# Shaping a minibinder against a DUF2505 domain-containing protein

A phenylalanine projects from a loop of the target, a DUF2505 domain-containing protein, and meets both helices of a 63-residue minibinder. All structures and binding outcomes described here are computed, and none is measured.

Target sequence: MRRSGSSAETGYHSPVGRIGKTSLMEILCKHTFDAPIEACWDMFHDPASHEAKFIAMGHRDLEVISCDETETSLRIVIDRLVDVEVPGFAKRIIKPTNTLRSTDEWRSNGDGTYSGNFELVTKGVPIQITGSTALAQAAGKKSATPTLYEVRIELSVNVPLIGGKIANFSKGIVTDQLEMEFKLGDDWLASH

Starting binder: MRRMTPEEFRELFKGAAKEVTEEIRRQLEEAGKSEEEIEEAIFDSLVALPQVLNIAYYIFFIY

Here is the predicted structure of the unmutated complex.
């Protein structure tokens, strides 16, 4: 039987007798921006807004790996470093930092709505995060505002026996984090 | 732009660690596993848990 760190020779679990179940969790969040949909699109289509968000959240060493922008689309890939909290018993096993790679894609659908996809990649942590986004003008409003923003997140935790329980704990954290990101969007729109 | 403090994370971890430990023990005792097997599974999960919680806390989504 072998136990694995991220890259150590003894870092892998035993190949036999260990059965893990991956729990896929969907999280659906909605937010209303008090701004016209074109302003919301301008925010998400602007590479600077993506960088500003990470900076405001305290992430460091931001590096834009690629940025492919057209008038109707954006694909931006950003690496950044985060400092992580490590419990004392695990300090020799878990690094105090993680590099996160985010891929964000946005496009005009051609009908006055906009949609996107995102993915978070990190090495050596058994969590997968992807999702989709959508912007649409709120129905039935006389003004050009507000804009409905929908975020669908697919979260999976690949830890044997209790991946589902860990995913449940993570759901609350992800939801709280997304609420804070919605406020960052509100702030950007109010100042731009 | 409130970040979770180290103290808040430690409390979250303690609560989650307790529940994870209890669940693993319950499942593996029901399955007839040895104490050694149970303790190994608990340790592995307690190493994975803070990594996942940290990433979930620093997840970055489009606004």
């Amino acid at each position: 039987m072998r136990r694995s760190g991220s890259s150590a020779e003894t870092g892998y679990h035993s190949p036999v007798g260990r059965i893990g179940k991956t729990s896929l969790m969907e999280i659906l969040c909605k937010h209303t921006f008090d701004a016209p949909i074109e302003a919301c699109w301008d925010m998400f289509h602007d590479p600077a807004s993506h960088e500003a968000k990470f900076i405001a959240m305290g992430h460091r060493d931001l590096e834009v790996i690629s940025c492919d922008e057209t008038e109707t689309s954006l694909r931006i890939v950003i690496d950044r470093l985060v400092d992580v909290e490590v419990p004392g018993f695990a300090k020799r096993i878990i690094k105090p930092t993680n590099t996160l790679r985010s891929t964000d894609e946005w496009r005009s659908n051609g009908d006055g709505t906009y949609s996107g996809n995102f993915e978070l990649v990190t090495k050596g942590v058994p969590i997968q995060i992807t999702g989709s986004t959508a912007l649409a003008q709120a129905a039935g409003k006389k003004s050009a505002t507000p804009t409905l923003y929908e975020v669908r997140i697919e979260l999976s935790v690949n830890v044997p026996l209790i991946g589902g329980k860990i995913a449940n704990f993570s759901k609350g954290i992800v939801t709280d984090q997304l609420e804070m990101e919605f406020k960052l969007g509100d702030d950007w729109l109010a100042s731009h | 732009m409130r970040r979770m403090t180290p103290e808040e994370f430690r409390e979250l971890f303690k609560g989650a660690a307790k529940e994870v430990t209890e669940e693993i023990r319950r499942q593996l005792e029901e399955a007839g596993k040895s104490e050694e097997e149970i303790e190994e599974a608990i340790f592995d999960s307690l190493v994975a848990l803070p990594q996942v919680l940290n990433i979930a806390y620093y997840i970055f989504f489009i606004y």

That phenylalanine is target F89. The binder's helices also lie against the target loop carrying L161 and I162 and the target helix carrying F169 and I173, while its tail reaches target K53 and E181. Every mutation is in the binder, and each variant is compared with the parent sequence, meaning the best design up to that point.

## The second helix and its neighbours

The first variant is N54->R/I62->A. Binder N54 rests against target V84 and hydrogen-bonds to the backbone of E85. Binder I62 sits among target F44, H50, D104 and W106, with its backbone bonded to Y149. Predicted binding is much weaker, and the variant cannot be placed reliably on the target. Arginine may be too long to keep the hydrogen bond, or alanine too small to fill the space, but the two effects cannot be separated.

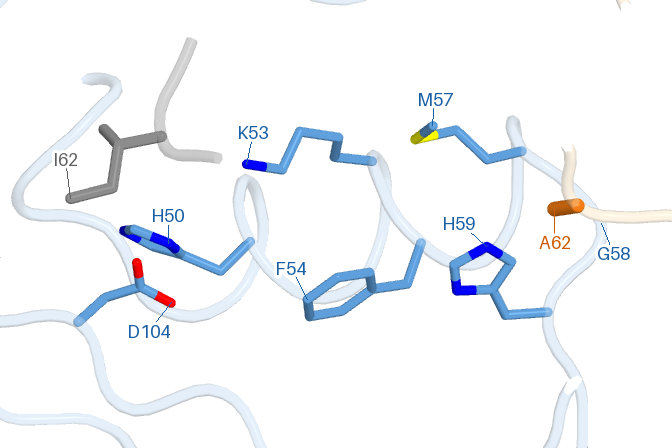
I62->A, overlaid on the parent's pose near target H50, K53, F54 and D104, with the old side chain gray, the new one orange and target residues blue. In every panel, a dashed line is a polar contact in that particular model; the text follows the consensus of the predictions, so the two can differ.

In A41->V/L49->F, both side chains grow. Binder A41 only grazes target L161, whereas binder L49 lies against target I166. The pair is predicted to destabilize the complex, and no dependable binding arrangement emerges. A rigid ring may fit poorly where leucine sat, and valine is less comfortable in a helix than alanine, so either mutation could be responsible.

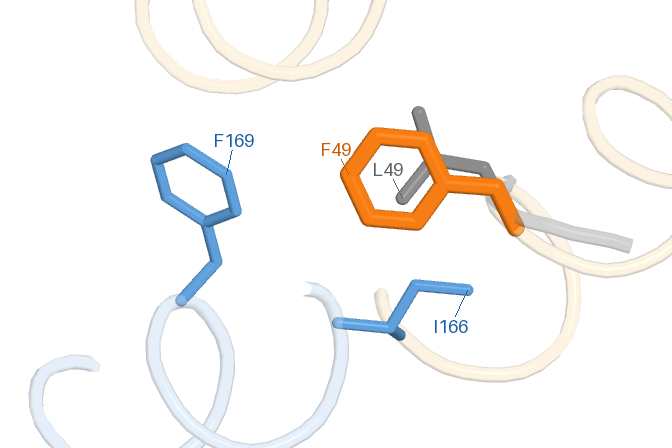
L49->F beside target I166 and F169.

F9->S/S45->Y removes a ring from the first helix and adds one to the second. In the parent sequence, F9 touches target E85 and S45 touches target I162. This variant is expected to reduce affinity. S9 still reaches target E85, and Y45 spreads over target V159, L161 and I162 and hydrogen-bonds to the backbone of P160. However, binder Q51, V52 and A56 lose touch with target V125, V157 and I173, respectively. Local gains may come at the cost of seating the rest of the helix.

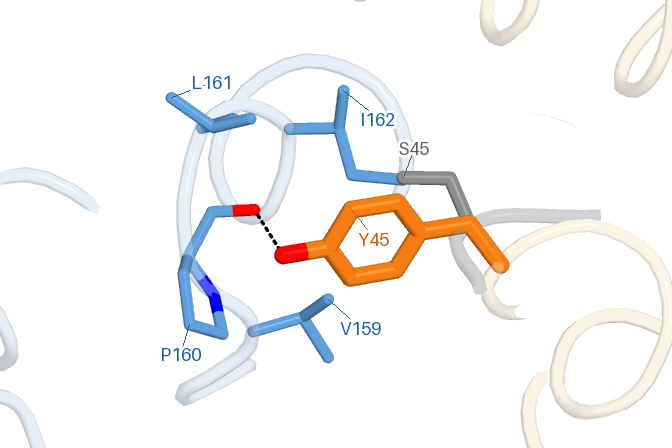
S45->Y against target V159, P160, L161 and I162.

F9->R/L53->H replaces the same phenylalanine by target E85, along with a leucine that leans on target I173. Predicted binding is far weaker, with no trustworthy model of the new contacts. Arginine near a glutamate looks reasonable, but polar histidine may be costly on a nonpolar surface. Neither mutation is tested alone.

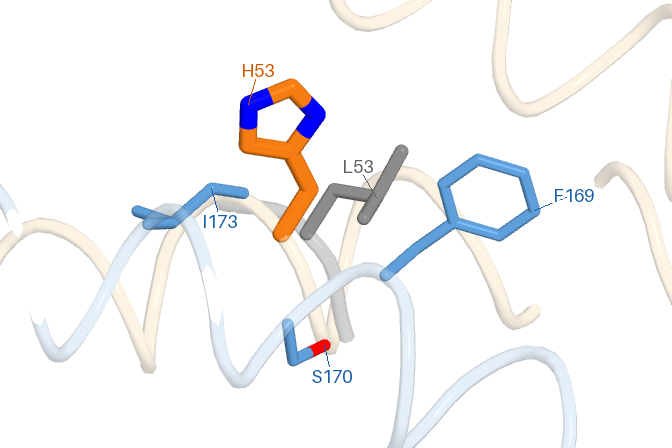
L53->H near target F169, S170 and I173.

L46->F changes only the leucine that contacts target F89. It is predicted to destabilize the complex, and the binder's position becomes uncertain. Aromatic rings can pair well when spacing and angle allow, so the likely lesson is that leucine's shape suits this space better.

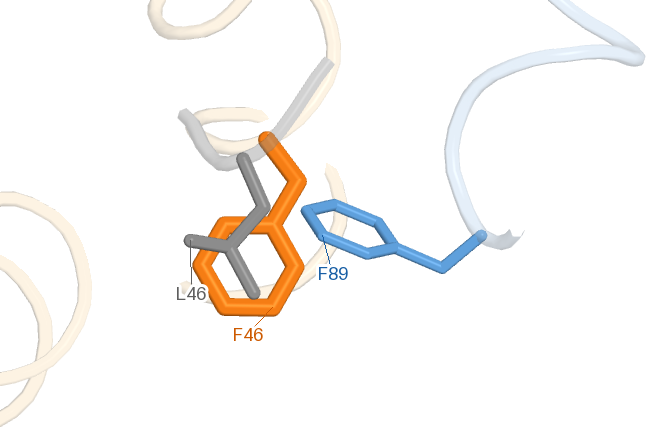
L46->F next to target F89.

## The first helix and target F169

R3->W/A16->V alters an arginine that hydrogen-bonds to the backbone of target M57 and an alanine that lies against target F169. Predicted binding is weaker. W3 now touches target M180, and V16 stays on target F169. In the tail, binder F60 trades target M57 and H59 for V174 and L178. The lost hydrogen bond and the extra bulk at position 16 are both plausible causes.

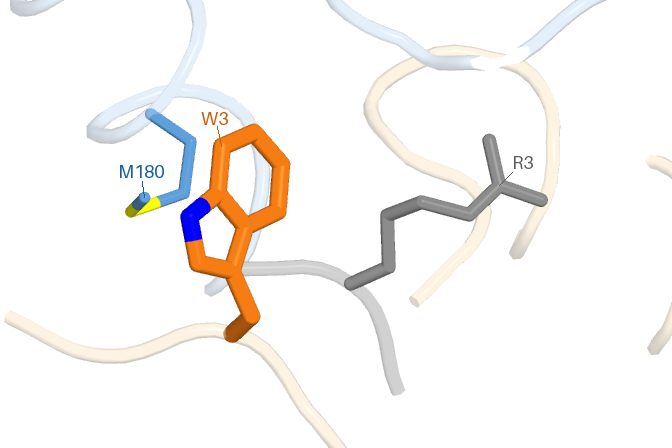
R3->W beside target M180, with the parent binder overlaid on the variant's pose.

A16->D puts a carboxylate in place of the methyl group facing target F169. The mutation is expected to reduce affinity sharply, and no convincing bound structure results. Pressing a negative charge against an aromatic ring probably strips away its water without supplying a polar partner.

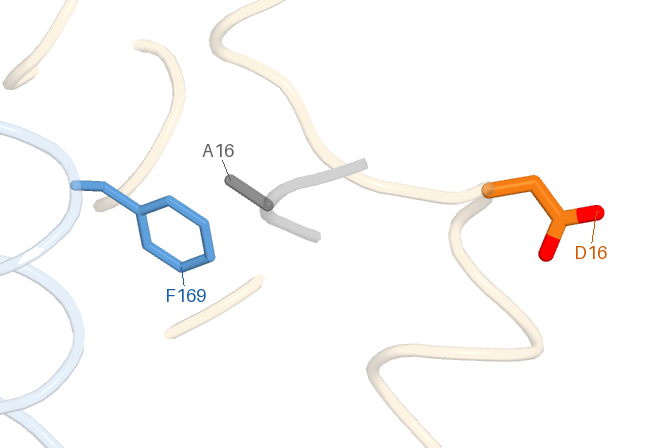
A16->D at target F169, with the variant overlaid on the parent's pose.

A16->V, now on its own, keeps that contact with target F169 nonpolar. Here too, predicted binding is weaker. Valine still meets the ring, but binder F43, A56 and I59 part from target F89, S170 and I129, respectively. Taken with the aspartate result, this suggests a close fit that suits a small, uncharged, helix-friendly residue. The starting design remains the parent sequence.

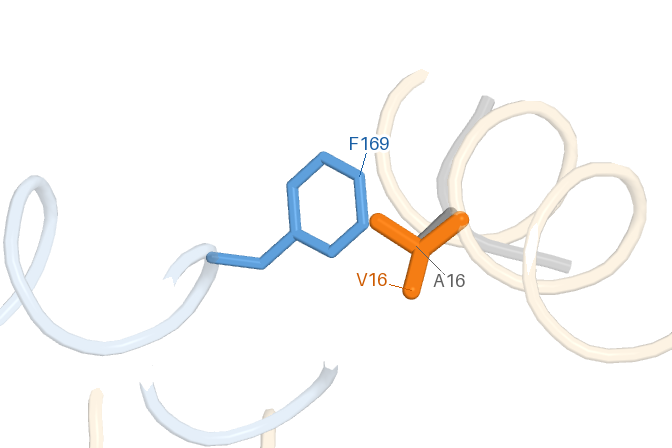
A16->V facing target F169.

## The two ends of the binder

I59->G/F61->S exchanges large hydrophobic side chains for very small ones. Binder I59 contacts target L120, I129 and V174. Binder F61 nestles among target F118, I129, I153, V174, L178 and E181, and its backbone hydrogen-bonds to K53 and E181. The pair is predicted to stabilize the complex greatly, and this variant becomes the parent sequence.

The backbone of G59 now bonds to target R80, while S61 hydrogen-bonds to target K53 and E181 and touches F54 and M57. Binder M1 gains contact with target D176 and E179, although binder Y58 loses target V82 and D83. Glycine may let the helix end turn differently, placing serine's hydroxyl between charged partners. The credit belongs to the pair, since neither mutation is isolated.

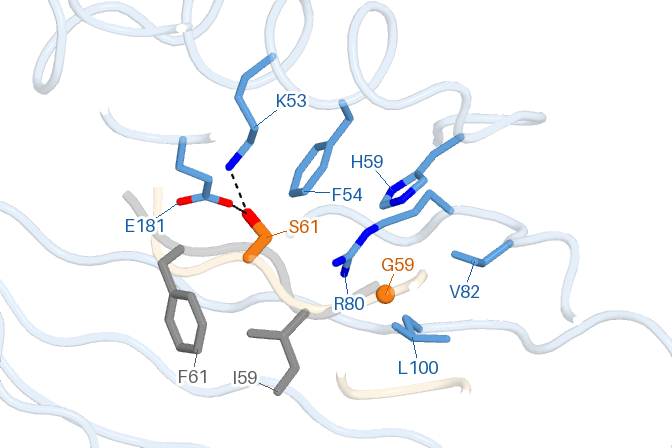
I59->G/F61->S among target K53, F54, H59, R80 and E181.

M1->S shortens the methionine now lying against target D176 and E179. Predicted binding is stronger, and the mutation is carried forward. S1 scarcely reaches those acidic residues, and the backbone of binder Y63 loses a hydrogen bond to target H50. A small polar residue may suit this charged spot, but the contacts do not explain the gain.

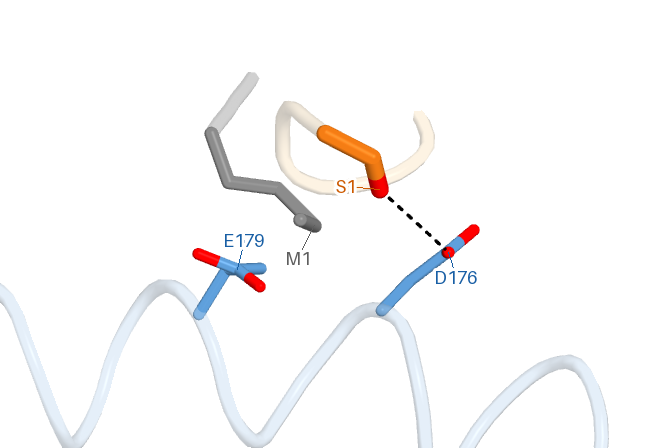
M1->S near target D176 and E179, with the parent binder overlaid on the variant's pose.

## The hydrophobic middle of the interface

In R2->K/V52->Y, the original arginine just brushes target D176, while the valine is enclosed by target P126, I127, V157 and I166. The variant is expected to reduce affinity substantially. K2 has no lasting target contact. Y52 reaches target V125 and V159 but leaves V157, and binder E23 and F43 lose target I162 and I93, respectively. Tyrosine is probably too large for the recess, although a contribution from K2 cannot be excluded.

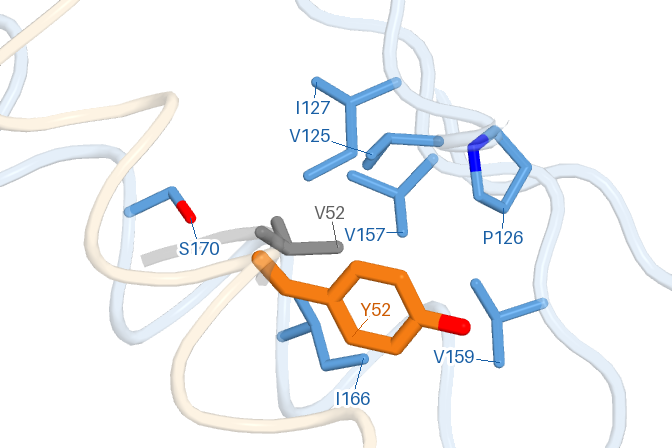
V52->Y among target V125, P126, I127, V157, V159 and I166.

L12->F/P50->L changes a leucine on target F169 and I173 and a proline on target P87 and I94. Together they are expected to enhance affinity, and both enter the parent sequence. F12 keeps the same partners, while L50 adds target F89. Binder F13 and F43 also gain contact with that ring, though a few contacts disappear, including the hydrogen bond from binder Q27 to target L161. Leucine may improve the packing around target F89 and regularize the helix, because it has the backbone NH that proline lacks. The larger ring of F12 could also contribute.

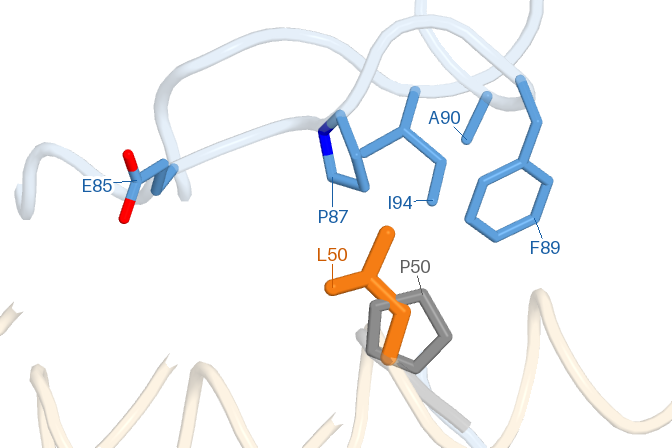
P50->L beside target P87, F89 and I94.

S45->M lengthens the serine that touches target I162. Predicted binding is essentially unchanged, so serine stays. M45 adds target V159 and P160, while binder E23 loses target I162. As with the earlier tyrosine variant, covering more of this loop brings no evident benefit, perhaps because gains and losses offset each other.

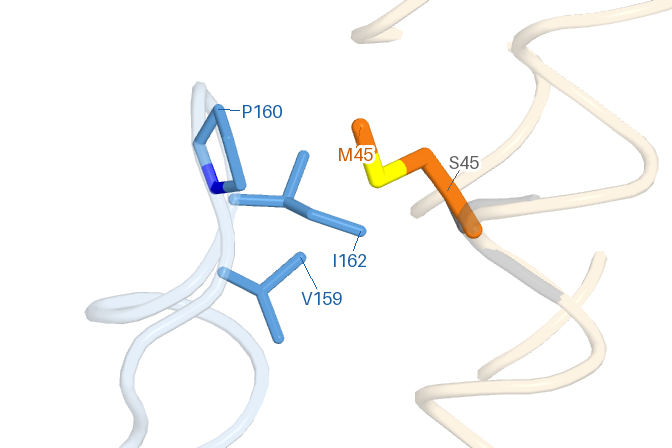
S45->M along target V159, P160 and I162.

## The C-terminal residue

Y63->E replaces a tyrosine that lies against target F44, H50 and K53 and bonds to K53 through its backbone. The mutation is predicted neither to stabilize nor to destabilize the complex appreciably, and it is not kept. E63 touches target H50 and D104 and retains the backbone bond, which suggests that the ring is dispensable.

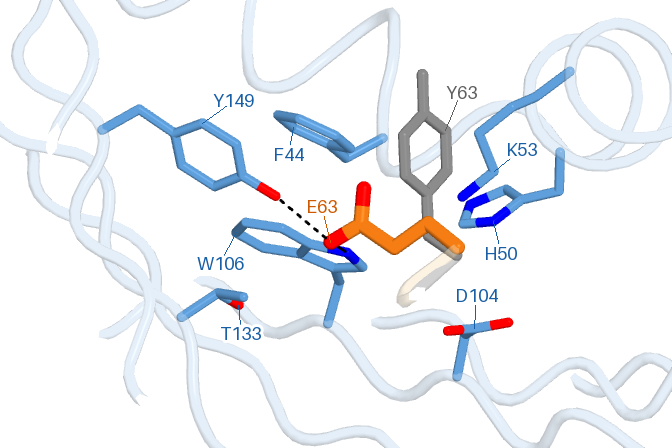
Y63->E near target F44, H50, K53 and D104.

Y63->L offers an aliphatic replacement for the same ring at target F44, H50 and K53. Expected affinity again stays about level, and tyrosine remains. L63 contacts target K53 and E181, with its backbone now bonded to E181. Binder S61 loses its hydrogen bond to target K53, and binder R10 its packing against target E85. The chain end seems able to rearrange around quite different side chains.

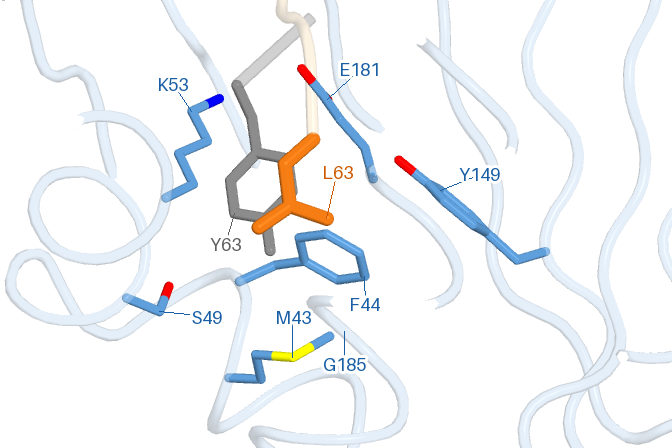
Y63->L near target F44, K53, Y149 and E181.

## The interface as a whole

The best design carries M1->S/L12->F/P50->L/I59->G/F61->S. Its predicted binding is much stronger than that of the start, and its interface is modelled with confidence.

Final binder: SRRMTPEEFREFFKGAAKEVTEEIRRQLEEAGKSEEEIEEAIFDSLVALLQVLNIAYYGFSIY

Its tail is seated differently. Binder F60 now contacts target I129, I153, V174 and L178, and binder I62 reaches target F118, so together they cover much of the surface that F61 originally occupies.

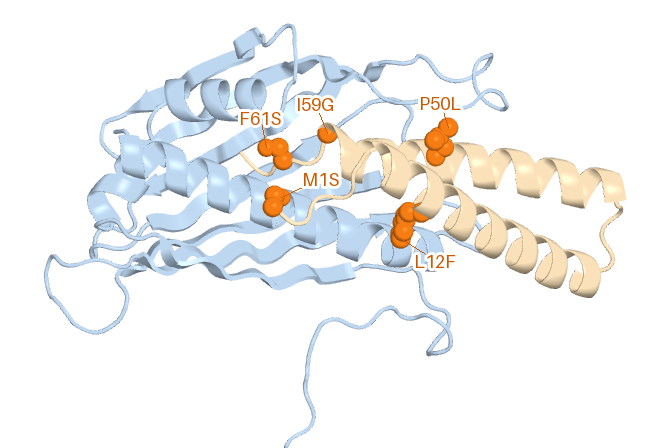
The whole final complex, with the target pale blue, the binder pale orange and side chains that differ from the start shown as orange spheres.

The predictions favor a closely fitted nonpolar face. Binder F13, F43, L46 and L50 surround target F89, binder F12 and a small A16 meet target F169, and compact aliphatic residues remain at binder positions 49, 52 and 53. At the tail, they favor glycine 59 together with serine 61, which hydrogen-bond to target R80, K53 and E181 while their hydrophobic neighbours fill the pocket. Serine is preferred to methionine at binder position 1, position 63 is tolerant, and enlarging position 45 shows no advantage.

They disfavor charge or added bulk at binder position 16 and phenylalanine at 46. Less certainly, because the evidence comes from paired mutations, they also disfavor rings at 49 and 52, histidine at 53 and arginine at 54.